# Exploring an antibody interface with a Paenibacillus ubiquitin-like domain

The target is a ubiquitin-like domain-containing protein from an unclassified Paenibacillus, possibly just one domain of it. The binder is an antibody Fv.

Target sequence: MQSAIITFIINSGQTETVQDLEISLGITLKQLLVLLQTAYLLPEQHQFKCEFSATGEEWNSLEDGEMLSNVIFGDGSLIRIILI

Starting design: VH: QVQLVQSGGEVKKPGASVKVSCKASGYTLTDYALSWVRQAPGQGLEWMGWIKPKFGETNYEQKFQGRVTMTTDTSTGTAYMELRSLTSDDTAVYYCARIPGRSGRRLTLGYLDVWGQGTTVTVSS VL: DIQLTQSPDSLAVSLGERATINCKSSQSLYHPDIYRILLAWYQQKPGQPPKLLIYWASKRASGVPDRFSGSGSGTDFTLTISSLQAEDVAVYYCQQDYGKQITFGGGTKVDIK

The predicted pose of the binder on its target:
Amino acid sequence: MQSAIITFIINSGQTETVQDLEISLGITLKQLLVLLQTAYLLPEQHQFKCEFSATGEEWNSLEDGEMLSNVIFGDGSLIRIILI
Amino acid sequence: QVQLVQSGGEVKKPGASVKVSCKASGYTLTDYALSWVRQAPGQGLEWMGWIKPKFGETNYEQKFQGRVTMTTDTSTGTAYMELRSLTSDDTAVYYCARIPGRSGRRLTLGYLDVWGQGTTVTVSS
Amino acid sequence: DIQLTQSPDSLAVSLGERATINCKSSQSLYHPDIYRILLAWYQQKPGQPPKLLIYWASKRASGVPDRFSGSGSGTDFTLTISSLQAEDVAVYYCQQDYGKQITFGGGTKVDIK
């Protein structure tokens, strides 16, 4: 299925990490978050607030059920994950 | 080059505790999770737990819950595993091993790529 | 928890002959979001730490000779040494990290006959 390189901005309040990852767009945000936890890139015991931006300038909420292919159409989109 | 260098062997009495160190070099400790695995003489590999150093989050195998504490010191790039209330059944070689979650832009799951040399802990009366 | 069962416990194989080691998982190790089977194989020689041989069921780690190959479905896996060499005398372990707990198979000791 279609993949894209997505820039992830992971914010824990104290630190921020930025990582580019190639991700299948045929998954939901919830599936993506579980995948990142399984890859040891997110903690297991947090809730997440997620936002999407095509350019890094304007940010919109992403909900758990959103298919990535609905909002991401190519490389260079950003997802911000805030640990709460 | 990526290395995990562990502390030296220890001899302990029953009821004591042991704290094994694992120093990471060639990579940043907080970039990857770390697993602790032990091996009793003549036996197979037994997973003890992992730590996600970036988040300070741990997951211990049920058998060790309550007796083990895994920590990191990010300023020195060193991980620690402390096992308390030792018995002779805890005589083993203890390994730390790195769990990569990504390589470049690709997710990598499901394996331990770099292992420490092992630390022998002997528990005897 | 995901159980891994290795067979046989030990085998003896003549130099240059094929060695076959099996690992069975209590449930599928296929991850549908990355299209990978999350099973690994390790070699451990006496007095040494385990060394990664195969990951994702069939991918050889860097520096591993191509006489080592892995194969398998979602629950049944095989490590094959196509032409056994003297330096291949070791114990071999399968391992999974699909579930919440990492588990290893019981090990298979390979000796020269």
């Amino acid at each position: 299925m279609q993949s894209a390189i997505i820039t992830f901005i992971i914010n824990s309040g104290q630190t921020e990490t930025v990582q580019d990852l190639e991700i299948s767009l045929g998954i939901t945000l919830k599936q993506l978050l579980v995948l990142l936890q399984t890859a040891y890139l997110l903690p297991e015991q947090h809730q997440f607030k997620c936002e999407f931006s095509a350019t890094g300038e304007e940010w919109n909420s992403l909900e758990d059920g959103e298919m990535l292919s609905n909002v991401i159409f190519g490389d260079g989109s950003l997802i911000r994950i805030i640990l709460i | 080059q990526v290395q995990l260098v562990q502390s030296g062997g220890e001899v302990k009495k029953p009821g004591a505790s042991v704290k094994v160190s694992c120093k990471a070099s060639g990579y940043t400790l907080t970039d990857y999770a770390l697993s602790w695995v032990r091996q009793a003489p003549g036996q197979g590999l037994e997973w003890m737990g992992w730590i996600k150093p970036k988040f300070g989050e741990t997951n211990y195998e049920q058998k060790f819950q309550g007796r083990v504490t895994m920590t990191t010191d990010t300023s020195t790039g060193t991980a620690y595993m402390e096992l308390r209330s030792l018995t002779s059944d805890d005589t083993a070689v203890y390994y730390c091993a790195r769990i990569p979650g990504r390589s470049g832009r690709r997710l990598t799951l499901g394996y331990l790529d770099v292992w420490g040399q092992g630390t022998t802990v002997t528990v005897s009366s | 928890d995901i159980q891994l069962t290795q067979s046989p416990d030990s085998l003896a194989v003549s130099l240059g002959e094929r060695a076959t080691i099996n690992c069975k998982s209590s449930q599928s190790l296929y991850h549908p979001d990355i299209y990978r089977i999350l099973l690994a194989w390790y070699q451990q020689k006496p007095g040494q730490p385990p060394k990664l041989l195969i990951y994702w069921a069939s991918k050889r780690a860097s520096g591993v000779p191509d006489r080592f190959s892995g194969s398998g479905s979602g629950t049944d896996f095989t490590l094959t040494i196509s032409s056994l060499q003297a330096e291949d005398v070791a114990v071999y372990y399968c391992q999974q990290d699909y579930g919440k707990q990492i588990t290893f198979g019981g090990g298979t000791k390979v000796d020269i006959k």

All structures and changes in binding here are computed, not measured. Numbering runs sequentially along each chain. Binder residues are labelled VH or VL, and unlabelled residues belong to the target.

The starting design surrounds target Tyr40 with VH Ala33, VH Trp50, VH Lys52, VH Ile99 and VL Asp97. Nearby, VH Phe55 and VH Glu57 meet the loop running from Leu41 to Gln45. CDR-H3 spans the strand around Leu21 and the helix around Leu35, which CDR-L1 also touches.

Each mutant is built on, and compared with, the best design so far: the parent sequence.

## VH A33S

With VH A33S, predicted binding is much weaker. VH Ala33 rests against Tyr40, whereas the mutant has no reliable placement on the target. A plausible reason is that serine's hydroxyl is costly to bury where a methyl group meets an aromatic ring.

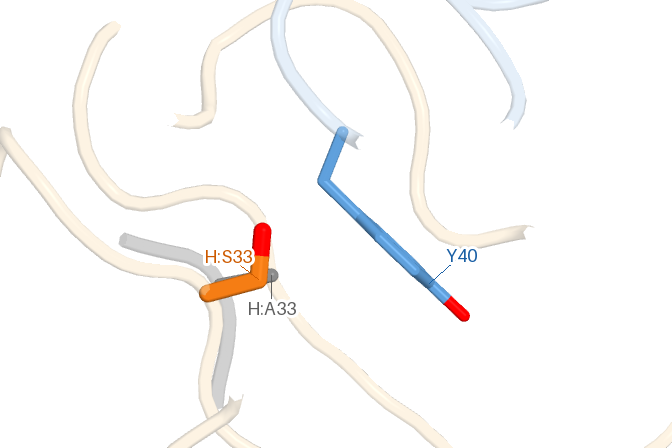
VH A33S overlaid on the parent pose beside Tyr40, with the old side chain gray, the new one orange and the target blue. Throughout, dashed lines are the polar contacts of just the one model drawn; the text follows the consensus of the predictions, so the two can differ.

## VH F55S and VH R102V

Combining VH F55S with VH R102V is expected to reduce affinity sharply. VH Phe55 covers Leu41, Leu42, Pro43 and Leu83, while VH Arg102 touches Leu21. No dependable binding mode remains. Serine probably leaves the nonpolar patch uncovered, although either substitution could contribute.

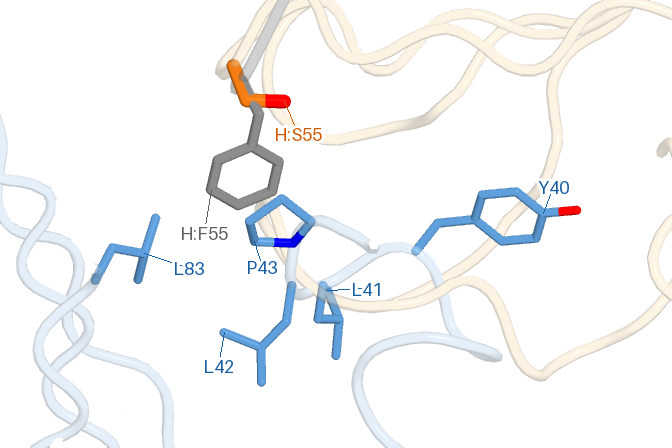
VH F55S overlaid on the parent pose, with target Tyr40 through Pro43 and Leu83.

## VH F55Y

VH F55Y scores far below the parent sequence. Tyrosine keeps the ring that lies against Leu41, Leu42, Pro43 and Leu83, yet the complex becomes uncertain. This greasy site may lack the room or a hydrogen-bond partner for the added hydroxyl.

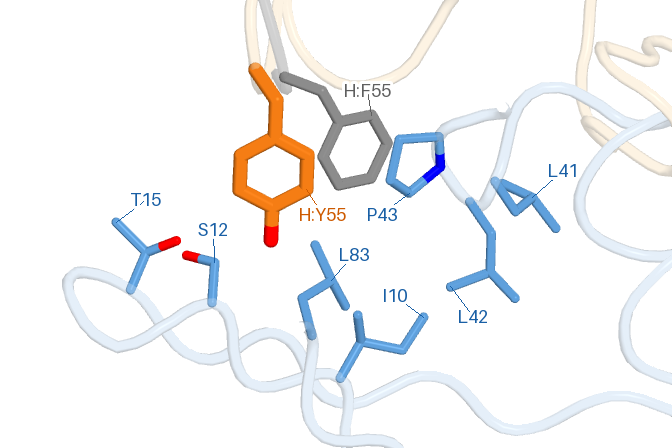
VH F55Y on the parent pose, among target residues including Ile10, Ser12, Leu41 and Leu83.

## VH F55L and VH R102K

Together, VH F55L and VH R102K are predicted to diminish binding greatly. Both preserve general character, nonpolar and positive respectively, but the mutant finds no convincing orientation. Leucine may not reproduce the flat ring's fit around Pro43, though its effect cannot be separated from lysine's.

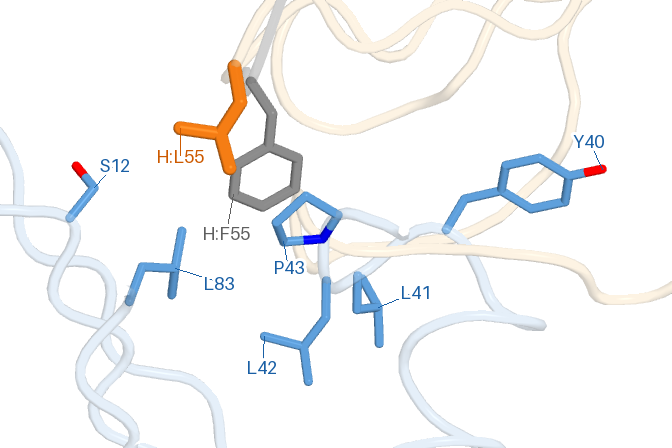
VH F55L on the parent pose, with target Ser12, Tyr40 through Pro43, and Leu83.

## VH R102P

The modelled interface improves with VH R102P. Where arginine touches only Leu21, proline nestles against Gln19, Leu21 and Leu41, and the backbone of VH Gly104 gains a hydrogen bond to Gln19. The compact ring seems to suit this largely nonpolar surface and may steady CDR-H3. This mutant becomes the parent sequence.

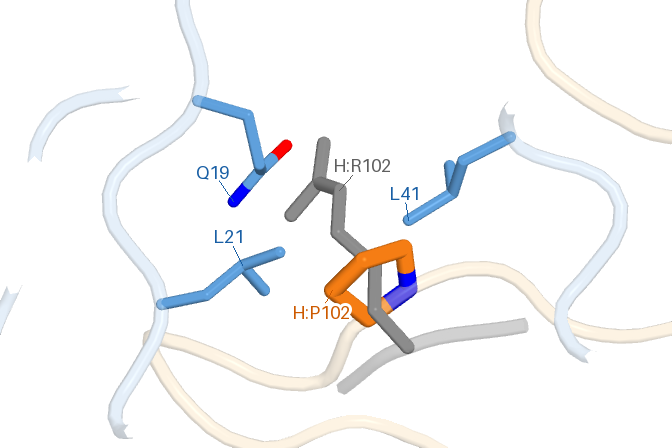
VH R102P with target Gln19, Leu21 and Leu41.

## VL I102A

Predicted binding is weaker after VL I102A. Isoleucine only grazes Tyr40, and alanine makes no lasting contact. VL Asp97 also loses its packing against Tyr40, suggesting that the larger side chain supports its neighbours.

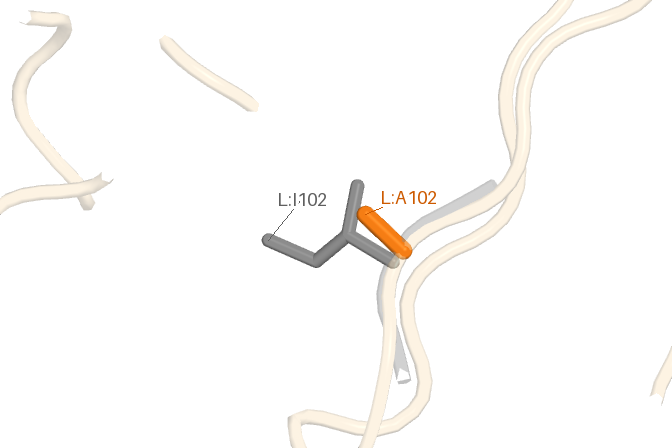
VL I102A, with the old binder laid onto the new pose and no target residue close enough to draw.

## VH E57Q and VH I99L

The mutant carrying VH E57Q and VH I99L scores below the parent sequence. Glutamine retains the Pro43 contact and the hydrogen bond to the Glu44 backbone, but loses packing against Glu44 and the bond to the Gln45 backbone. A carboxylate may suit this run of backbone amides better. However, VH Leu99 could also matter: it still meets Tyr40, but VL Asp97 loses its packing there, while VH Leu107 gains contact with Ala39.

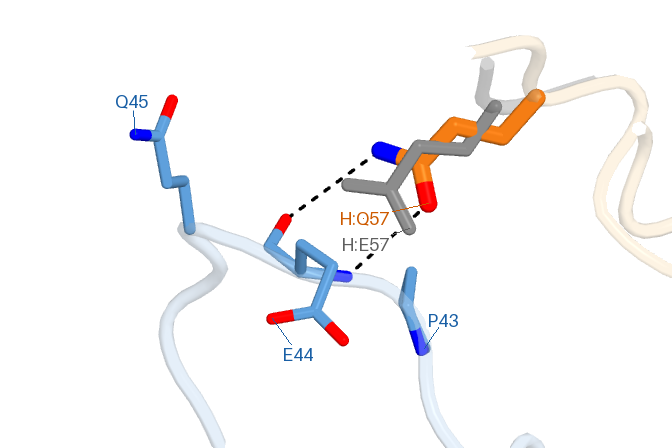
VH E57Q with target Pro43, Glu44 and Gln45.

## VH K52A and VH I99H

Pairing VH K52A with VH I99H is expected to reduce affinity. Alanine gives up lysine's hydrogen bonds to the Gln37 and Leu42 backbones, its salt bridge with Glu44 and its contact with Tyr40. Histidine still touches Tyr40 but is more polar than isoleucine. Packing also disappears between VH Trp50 and Glu44, and between VL Asp97 and Tyr40. Either substitution could be responsible.

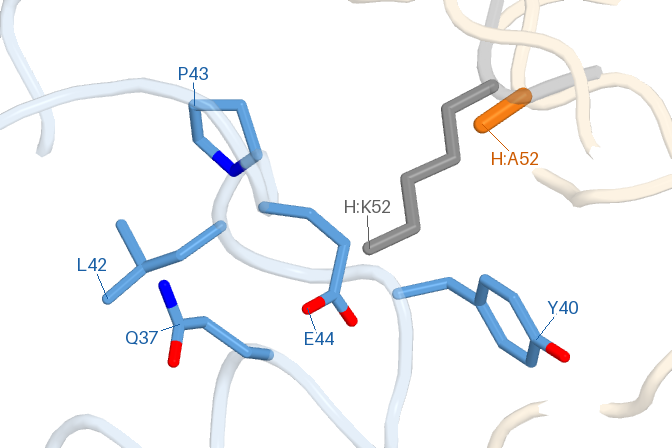
VH K52A with target Gln37, Tyr40 and Leu42 through Glu44.

## VH W50L

With VH W50L, the modelled interface deteriorates severely. Tryptophan spans Tyr40 and Glu44, while leucine reaches only Tyr40. Being hydrophobic is apparently insufficient here, and the broad indole shape probably matters.

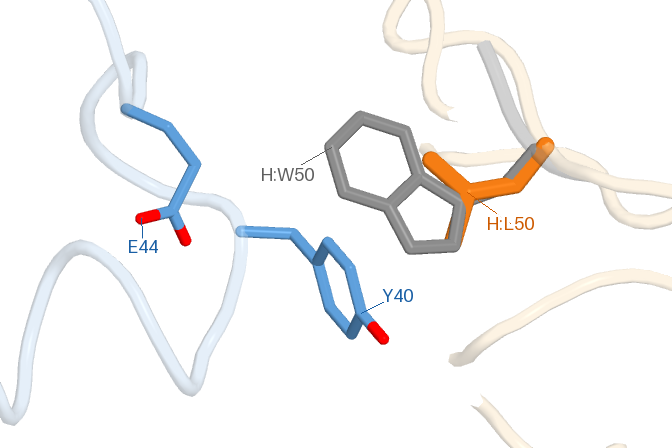
VH W50L with target Tyr40 and Glu44.

## VH W50S and VL Y98F

VH W50S plus VL Y98F is predicted to diminish binding. Serine loses tryptophan's contacts, and VL residue 98 has no persistent target contact in either form. The missing indole is a likely cause, but the contacts do not explain why the setback is milder than with leucine.

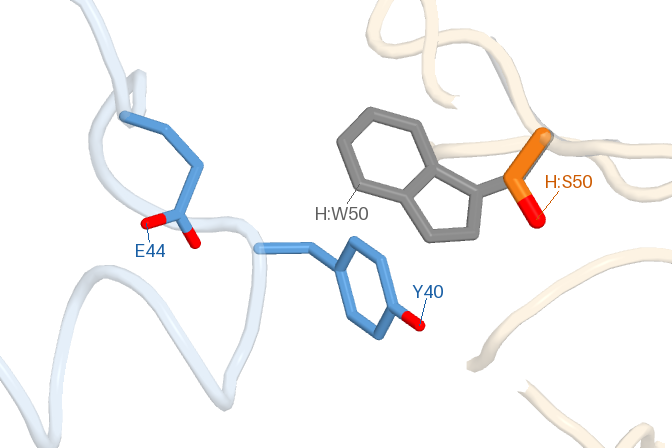
VH W50S with target Tyr40 and Glu44.

## VH L109E

Predicted binding is far weaker with VH L109E. In the parent sequence, leucine sits against Ala39, whereas glutamate merely brushes Thr38 and Ala39. VH Trp50 and VH Ile99 also lose their packing against Tyr40, and VH Lys52 its bond to the Leu42 backbone. A charge against this helix appears to unsettle the neighbouring pocket.

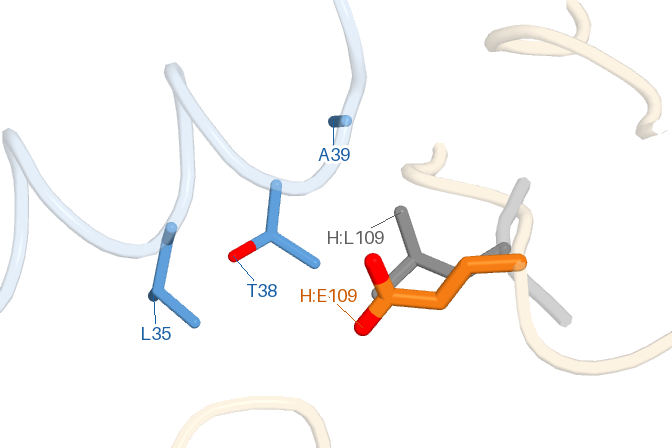
VH L109E with target Leu35, Thr38 and Ala39.

## VL I102M

VL I102M scores about level with the parent sequence and is not kept. The faint Tyr40 contact disappears, while VL His31 gains contact with Leu35. Since alanine also loses that faint contact but fares worse, supporting bulk may be what counts here.

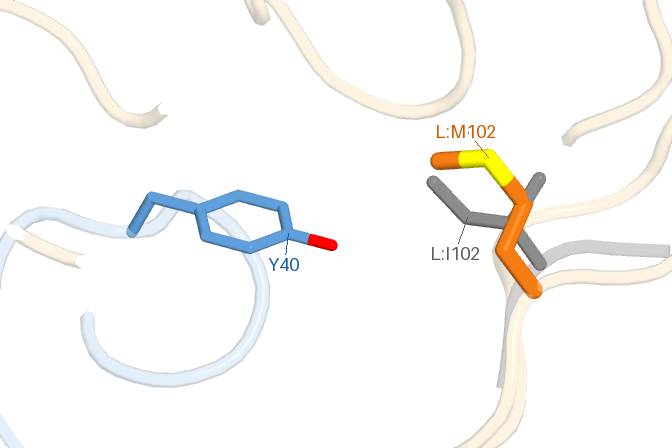
VL I102M with target Tyr40.

## VH F55Y and VH P102D

Introducing VH F55Y with VH P102D is expected to reduce affinity greatly. Both original residues touch Leu41 and its nonpolar surroundings, and the more polar mutant cannot be placed reliably. Tyrosine alone has a similar effect in the starting design, so aspartate's share is unknown.

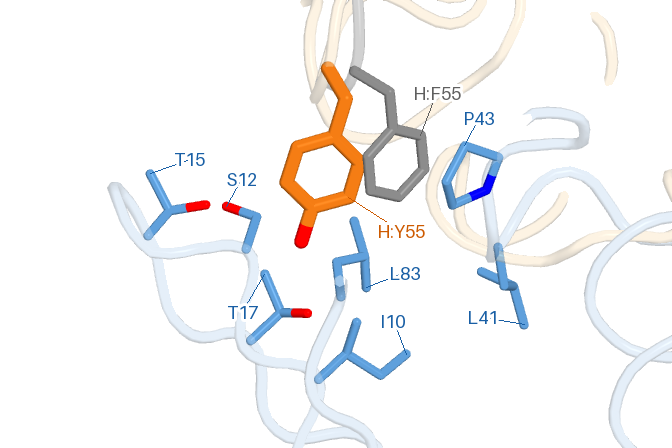
VH F55Y on the parent pose, among target residues including Thr17, Leu41, Pro43 and Leu83.

## VH K52I and VL Y98F

VH K52I plus VL Y98F is predicted to boost binding. Isoleucine keeps the Tyr40 contact while giving up lysine's hydrogen bonds and salt bridge, and VL Phe98 now skims Thr38. Those polar bonds thus seem dispensable, perhaps because isoleucine is easier to bury and, unlike alanine, still reaches the ring. Neither substitution is tested alone, and both enter the parent sequence.

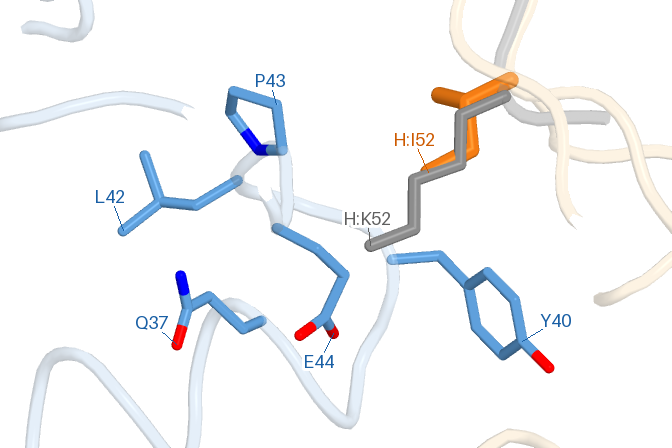
VH K52I with target Gln37, Tyr40 and Leu42 through Glu44.

## VL D97H

The modelled interface deteriorates sharply with VL D97H. Like aspartate, histidine touches and hydrogen-bonds to Tyr40, and VL Tyr35 even gains a bond to Ser24. The contacts leave the result unexplained, though aspartate's size or charge may matter.

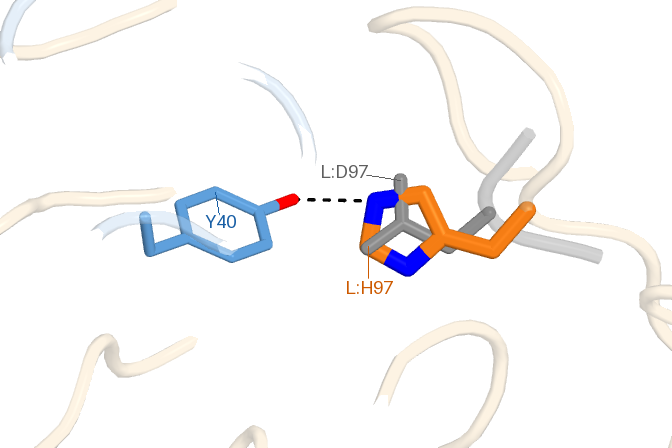
VL D97H with target Tyr40.

## VH P102W

VH P102W leaves predicted binding essentially unchanged, so proline stays. Tryptophan meets Gln19 and Leu41, but both it and VH Arg105 lose the Leu21 contact. Tolerance of such a different ring suggests that proline's backbone constraint is not essential.

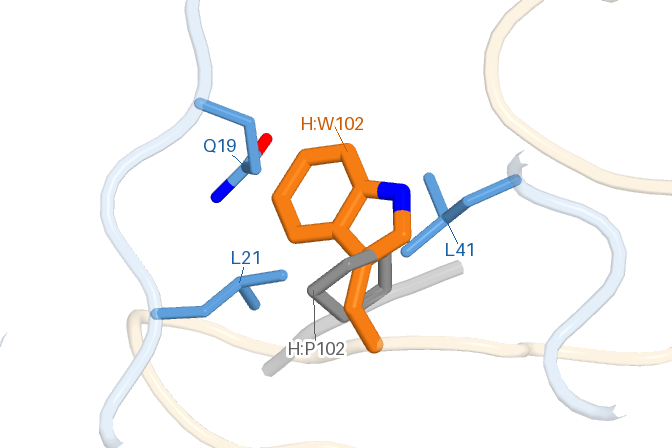
VH P102W with target Gln19, Leu21 and Leu41.

## VL Y35P

Expected affinity holds steady with VL Y35P. Tyrosine has no stable target contact, and proline just reaches Leu35. VL Asp33 gains packing and a hydrogen bond with Gln31, and VL Ile34 meets Thr38. These additions bring no clear advantage, and the substitution is dropped.

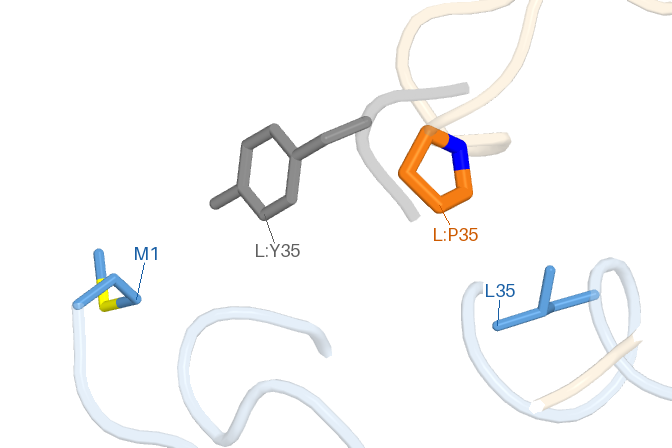
VL Y35P with target Met1 and Leu35.

## VH I99P

VH I99P scores on a par with the parent sequence and is not carried forward. Proline preserves the Tyr40 contact, and VH Phe55 additionally reaches Ile10. Another compact nonpolar side chain can apparently line this part of the pocket.

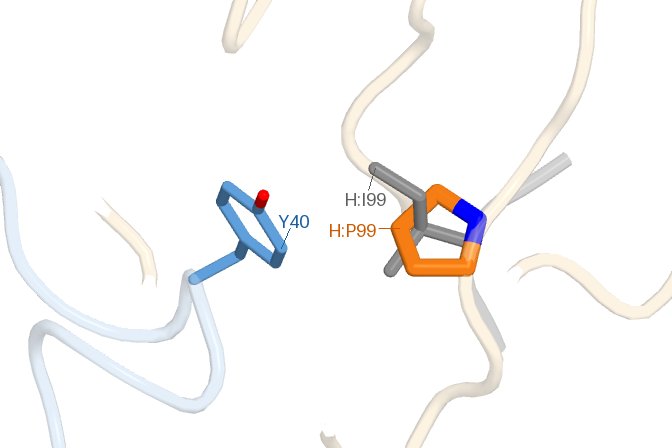
VH I99P with target Tyr40.

## The final design

The best design carries VH R102P, VH K52I and VL Y98F.

Final sequence: VH: QVQLVQSGGEVKKPGASVKVSCKASGYTLTDYALSWVRQAPGQGLEWMGWIIPKFGETNYEQKFQGRVTMTTDTSTGTAYMELRSLTSDDTAVYYCARIPGPSGRRLTLGYLDVWGQGTTVTVSS VL: DIQLTQSPDSLAVSLGERATINCKSSQSLYHPDIYRILLAWYQQKPGQPPKLLIYWASKRASGVPDRFSGSGSGTDFTLTISSLQAEDVAVYYCQQDFGKQITFGGGTKVDIK

Its predicted binding is much stronger than the starting design's, and its interface is modelled with confidence. VL Lys100, though never substituted, now hydrogen-bonds to the Gln37 backbone and forms a salt bridge with Glu44, contacts originally made by VH Lys52.

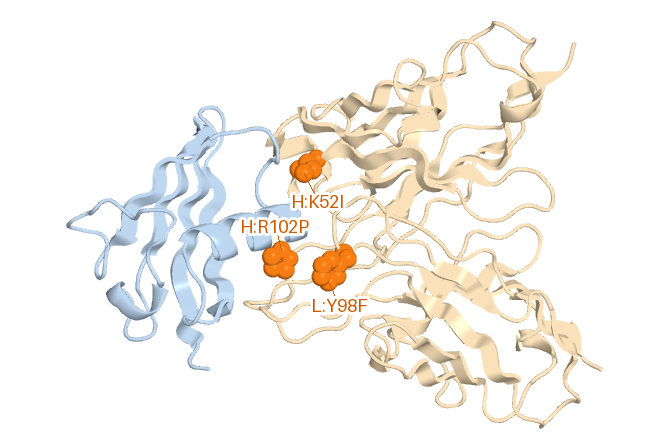
The final complex, with the target pale blue, the binder pale orange and the side chains from VH K52I, VH R102P and VL Y98F as orange spheres.

## What this target wants

The predictions favor a mostly nonpolar pocket around target Tyr40: alanine at VH 33, tryptophan at VH 50 and isoleucine or proline at VH 99, with VL Asp97 supplying a hydrogen bond. VH Ile52 is favored in combination with VL Phe98. Leucine at VH 109 and isoleucine or methionine at VL 102 appear to support the pocket.

Beyond it, they favor VH Phe55 on the patch around Leu41 and Leu83, proline or tryptophan at VH 102 beside Gln19 and Leu41, and probably VH Glu57 against the Glu44 and Gln45 backbone.

They argue against adding a hydroxyl at VH 33 or VH 55, shrinking VH Trp50, trimming VL Ile102 to alanine, or placing glutamate at VH 109 or histidine at VL 97.